How does a small helical protein grip a surface where charged side chains lie among aromatic rings and a proline? It must cover the nonpolar parts without stranding the charges. This is the problem posed by a site, spread over helices, strands and loops, on an NLP/P60 protein from Sphingobacteriales. All structures here are modelled, and every effect on binding comes from a computed score for the interface rather than from an experiment.

Target sequence: MSLKNRVNLFFTALLFLSSCSSHKHLSRENSNVKKKYATMMDVSTKRLHNNKLYNFINEWEGVKYRNGGLNKTGIDCSGFVYLLYKEVYNKEIPRNTSQQINIIKRKFEGSLKEGDLVFFDYDNKKFSHVGVFLQNGYYVHASTRRGVMVQKLKDPYTYKYFSRGGSIR

Starting minibinder: MSPLERLRQRLRDRIGRRWYREALEELAAKEAALRAARADGEASADEVLSAEIDAHVARLRVDFIGRYYGLQ

The binder meets the target mainly through its second helix, which holds every mutated position unless noted. Each step modifies the current lead, initially the starting design.

What does Y68W do, given that binder Tyr68 rests on target Pro156? The variant is expected to be a weaker binder and is set aside. Tryptophan still reaches Pro156, so the contacts alone do not explain the decline.

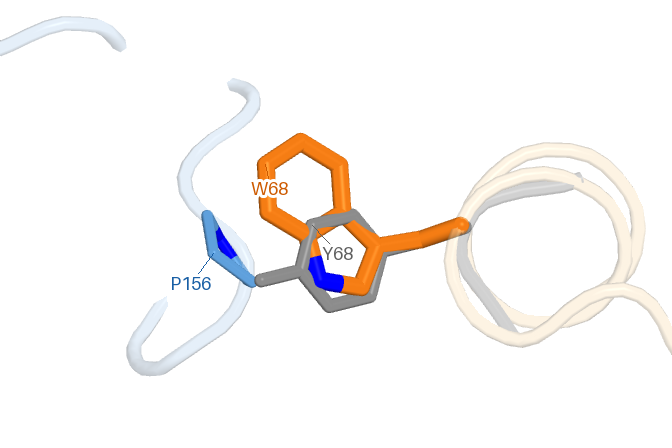
Y68W beside target Pro156, with the old side chain gray, the new one orange and target residues blue. The close-ups each come from a single predicted structure, whose polar contacts are dashed; the text follows the consensus of the predictions, so the two can differ.

How does R61Y+I65Q fare? Binder Arg61 hydrogen-bonds to the target backbone at Tyr159, Lys160 and Phe162 and leans on Tyr159 and Lys160, while Ile65 only grazes Lys160. The pair is predicted to be very damaging, with no reliable docking. Tyrosine probably cannot replace arginine's array of hydrogen-bond donors, though either mutation could be responsible.

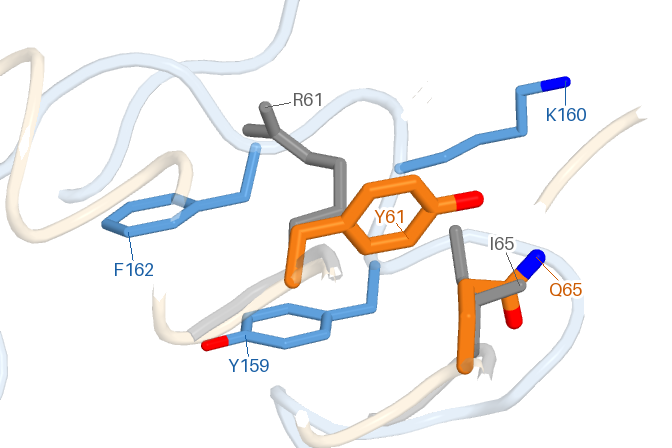
R61Y+I65Q with target Tyr159, Lys160 and Phe162.

What about W19Y+F64Q? Trp19, on the binder's first helix, touches target Lys160, and binder Phe64 covers target Lys154, Asp155, Pro156 and Tyr159. The predicted effect is strongly negative, and the binder's placement becomes uncertain. Shrinking one ring and removing another may sacrifice too much packing, but their shares cannot be separated.

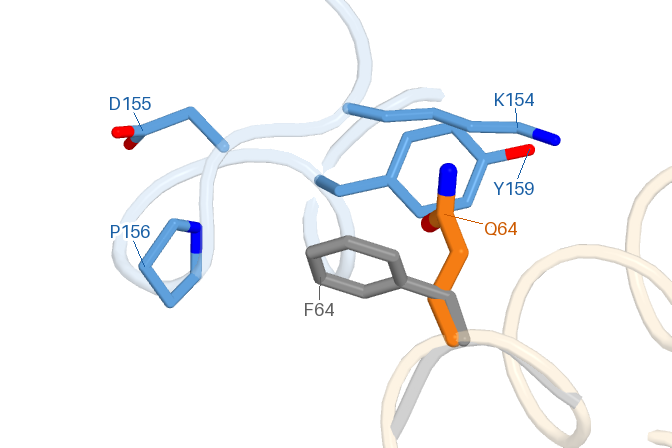
F64Q, laid onto the earlier design's pose, with target Lys154, Asp155, Pro156 and Tyr159.

Binder His56 lies against target Phe108, so what follows from H56N? It is predicted to be harmless, with no real gain, and the current lead stays. Asparagine keeps the contact, suggesting that a ring is unnecessary here. Binder Lys30 also no longer sits near the like charge of target Lys126.

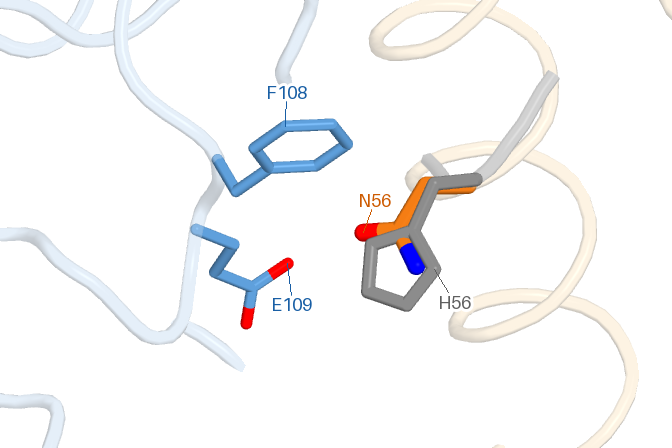
H56N with target Phe108 and Glu109.

How does L49I+D54E compare, when binder Leu49 touches target Phe108 and binder Asp54 forms a salt bridge with target Arg106? It is far inferior by the score and yields no trustworthy complex. Both mutations preserve chemical class, so altered branching at 49, extra length at 54, or both may spoil the fit.

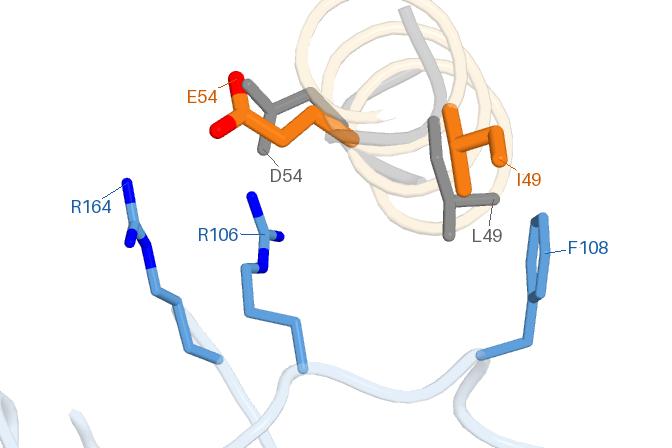
L49I+D54E, laid onto the earlier design's pose, with target Arg106, Phe108 and Arg164.

What happens when Y68R replaces the binder tyrosine that lies on target Pro156? The mutation is predicted to be severely harmful, leaving the binding mode unresolved. A flexible cation is probably a poor substitute for an aromatic face against proline, although tryptophan shows that not just any ring matches tyrosine.

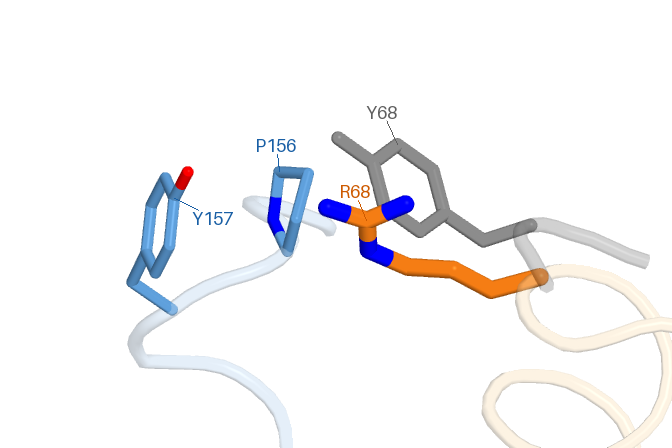
Y68R with target Pro156 and Tyr157.

Binder Leu60 contacts target Glu109 and binder Tyr68 contacts target Pro156; what does L60P+Y68M bring? This variant is expected to be a much weaker binder, and it finds no convincing position. Proline lacks the backbone NH that a helix needs and may distort it, but the ring at 68 disappears too.

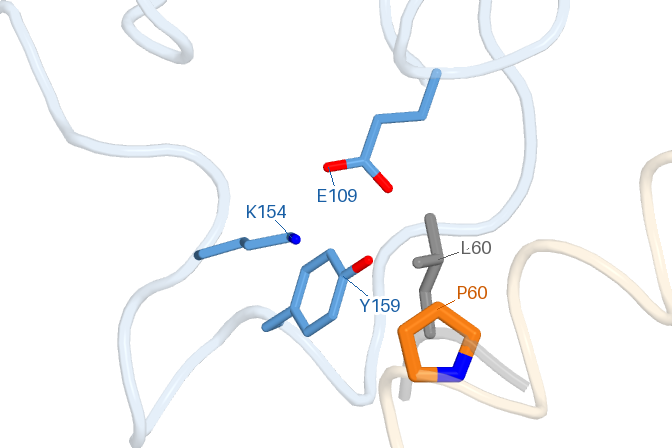
L60P with target Glu109, Lys154 and Tyr159.

What is the effect of R61E, at the binder arginine that bonds to the backbone of target Tyr159, Lys160 and Phe162? It is predicted to be highly damaging, and no dependable arrangement emerges. Glutamate cannot donate hydrogen bonds to backbone carbonyls, which likely explains the loss. This single mutation shows that position 61 matters in its own right.

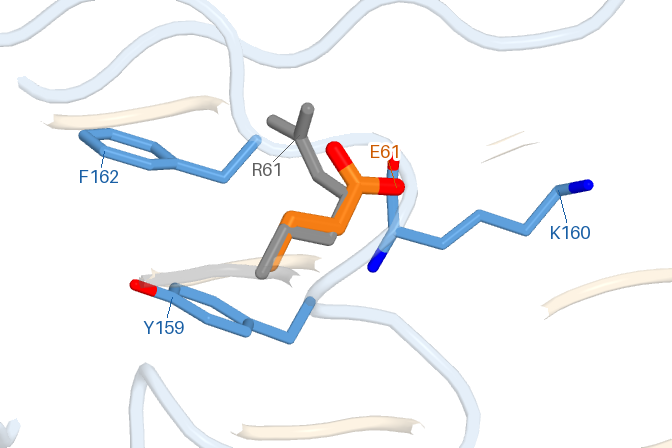
R61E, laid onto the earlier design's pose, with target Tyr159, Lys160 and Phe162.

Binder Glu52 makes only glancing contact with target Phe108. How does E52I turn out? The predicted effect is sharply negative, and the docking becomes unreliable. So faint a contact does not account for this; one possibility is that the helix prefers an exposed charge here to a branched, oily side chain.

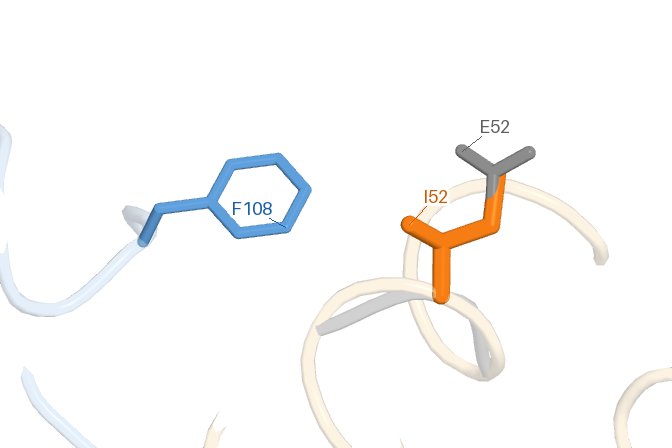
E52I, laid onto the earlier design's pose, with target Phe108.

Where does S50Q+Y68T leave the design, given that binder Ser50 hydrogen-bonds to target Arg106 and binder Tyr68 meets target Pro156? It is far inferior by the score, with no credible placement. Glutamine may be too long for serine's niche and threonine too short to cover the proline, but neither is tested alone.

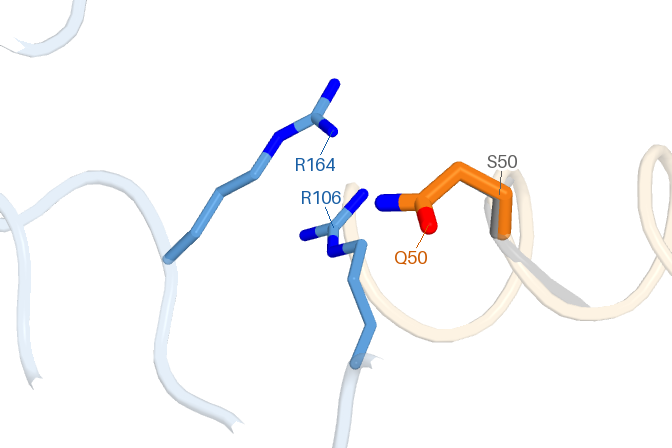
S50Q, laid onto the earlier design's pose, with target Arg106 and Arg164.

And S50P, which alters only the binder serine bonded to target Arg106? It is predicted to be very harmful, again without a settled complex. Proline removes the hydroxyl and constrains the backbone, and either could upset the approach to Arg106. The starting design remains the current lead.

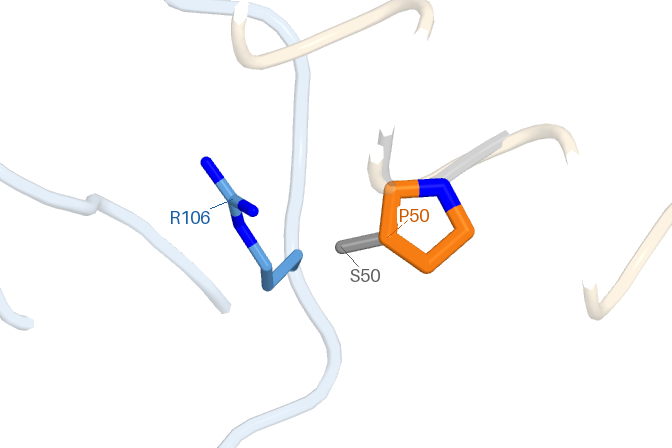
S50P, laid onto the earlier design's pose, with target Arg106.

Binder Ile53 lies across target Arg106, Lys107 and Phe108. What comes of I53M? It is predicted to be advantageous and becomes the current lead. Methionine covers the same residues, and binder Asp54 gains a salt bridge with target Arg164, while binder Leu49 leaves Phe108 and Arg61 loses its bond to the target's Tyr159 backbone. A flexible side chain may let the helix settle differently in this particular design.

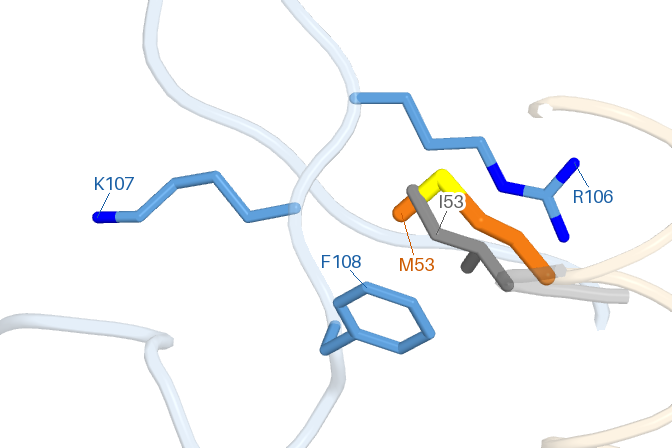
I53M with target Arg106, Lys107 and Phe108.

What does H56E+V57T do, where binder His56 touches target Phe108 and binder Val57 touches target Phe162? The variant is expected to be a stronger binder, and both mutations are carried forward. Those contacts persist, while Glu56 hydrogen-bonds to the backbone of target Glu109 and Thr57 also bonds to that residue. Binder Leu49 and Glu52 now meet Phe108, binder Arg61 trades its backbone bond at Lys160 for one at Tyr159, and the Arg164 bridge is lost. Adding polar bonds while preserving packing plausibly helps, though the credit belongs to the pair.

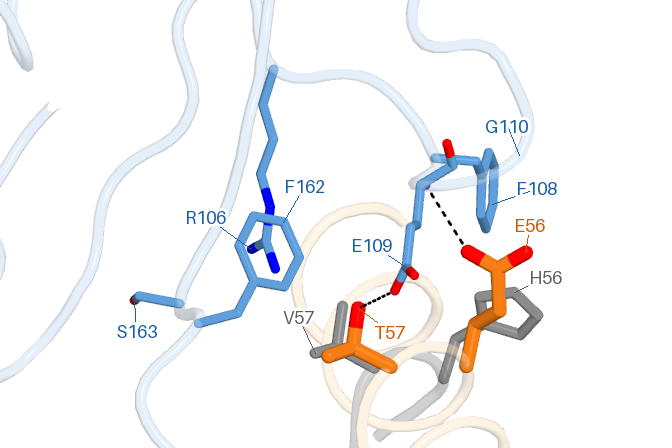
H56E+V57T with target Arg106, Phe108, Glu109, Gly110, Phe162 and Ser163.

Binder Ile65 has no steady contact with the target at this stage. How does I65F perform? The predicted effect is positive, so it joins the current lead. Phenylalanine reaches target Pro156 and Lys160, while binder Arg61 stops leaning on Lys160. The larger ring probably covers proline and lysine carbons that isoleucine leaves exposed.

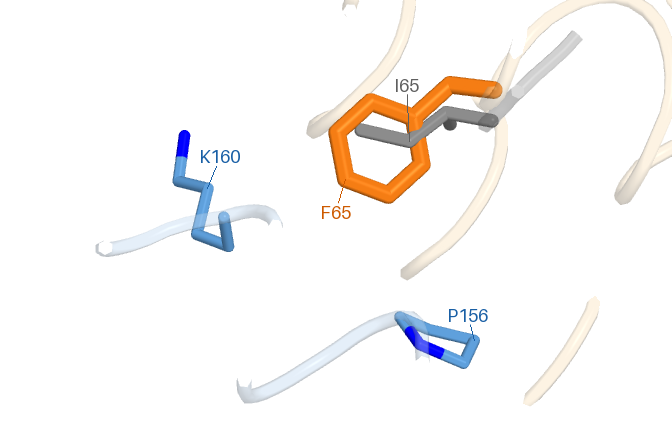
I65F with target Pro156 and Lys160.

What follows from M53G, at the binder methionine spanning target Arg106, Lys107 and Phe108? It is predicted to be very damaging and is discarded. Glycine merely brushes Arg106 and Phe108, and renewed contact between binder Arg61 and target Lys160 does not compensate. Removing the side chain likely leaves a gap and loosens the helix.

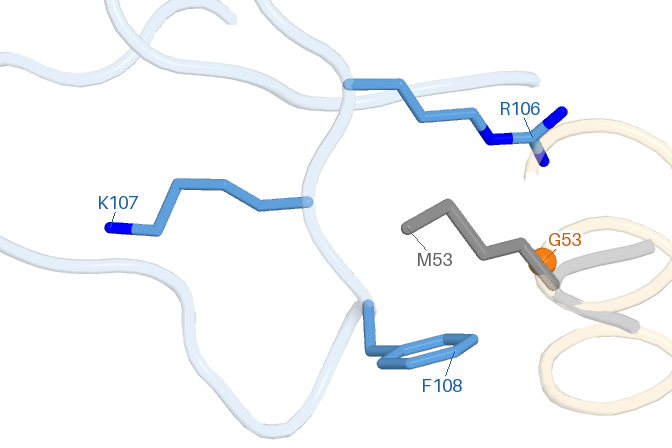
M53G with target Arg106, Lys107 and Phe108.

Binder Phe64 sits against target Lys154, Asp155, Pro156 and Tyr159; how does F64H compare? It is predicted to be tolerated, ranking about level, and is not adopted. Histidine gives up Asp155 and Pro156 but keeps the other contacts and hydrogen-bonds to the Lys154 backbone, while binder Phe65 extends to Tyr159. These gains may offset the lost packing.

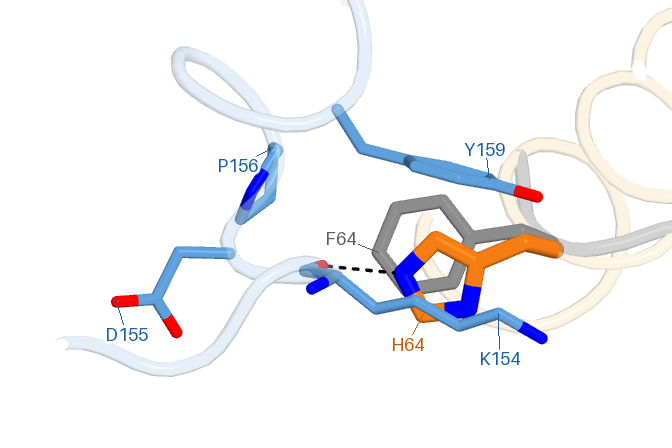
F64H with target Lys154, Asp155, Pro156 and Tyr159.

What does M53I do to the current lead, whose Met53 covers target Arg106, Lys107 and Phe108? The reversion is predicted to be harmless, about neutral, and methionine stays. Isoleucine touches the same residues, although binder Thr57 loses its bond to target Glu109. Methionine's earlier advantage apparently depends on the surrounding sequence.

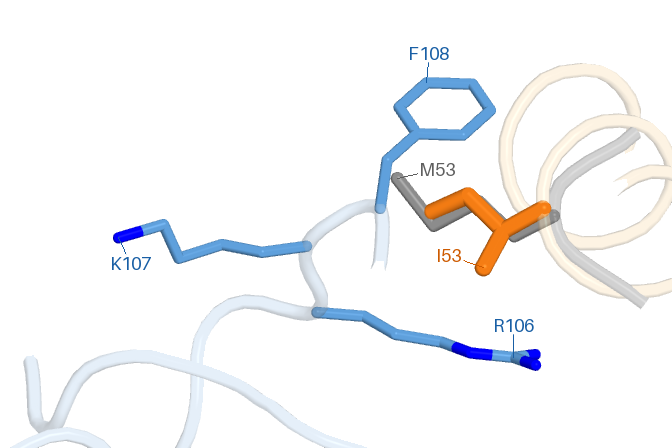
M53I with target Arg106, Lys107 and Phe108.

How does M53I+F65I fare, with binder Met53 on that same stretch and binder Phe65 on target Pro156 and Lys160? It is inferior by the score and is not kept. Ile53 retains its partners, but Ile65 has no lasting contact; binder Thr57 again loses its Glu109 bond, and Arg61 returns to Lys160. Since M53I alone changes little, the missing ring at 65 is the likely cause.

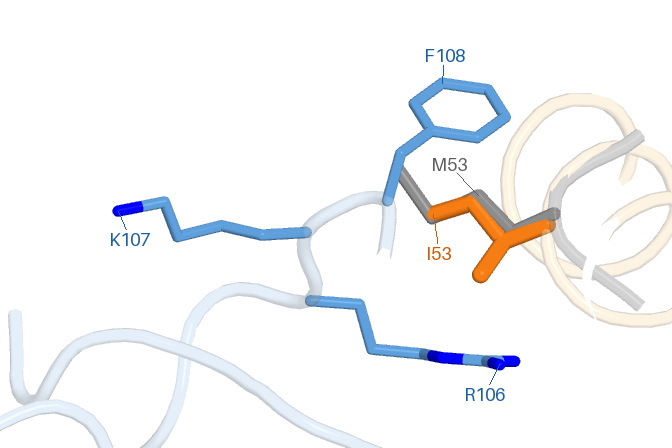
M53I, from the double mutant, with target Arg106, Lys107 and Phe108.

The best design overall carries I53M+H56E+V57T+I65F. It is expected to be a far stronger binder than the starting design, and its interface is predicted with confidence.

Final sequence: MSPLERLRQRLRDRIGRRWYREALEELAAKEAALRAARADGEASADEVLSAEMDAETARLRVDFFGRYYGLQ

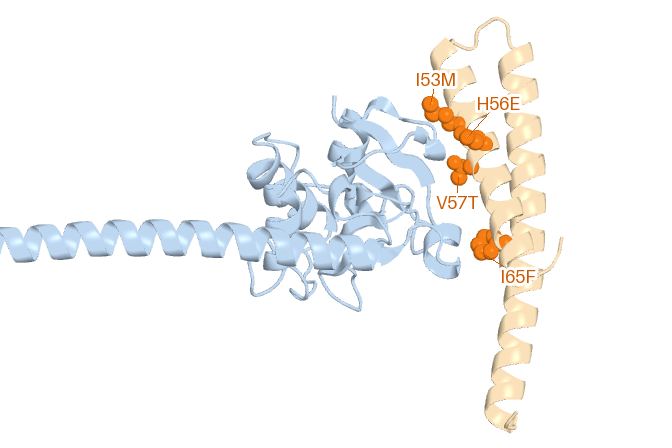
The final complex, with the target pale blue, the binder pale orange and side chains that differ from the start as orange spheres.

What, then, does this target want? Around its Arg106 and Phe108, the predictions favor a substantial hydrophobic side chain at binder position 53, either methionine or isoleucine, supported by Leu49, Glu52 and the polar bonds of Ser50 and Asp54. Near target Glu109 and Phe162, they favor Glu56 and Thr57 together, with Leu60 alongside and Arg61 bonding to the target backbone.

Around target Pro156 and Lys160, they favor rings: phenylalanine or histidine at binder position 64, phenylalanine at 65 and tyrosine at 68. From the binder's first helix, Trp19 adds packing and Glu22 pairs with Lys160. The predictions argue against proline in the binding helix, isoleucine at 52, glycine at 53, charge reversal at 61, and tryptophan or arginine at 68.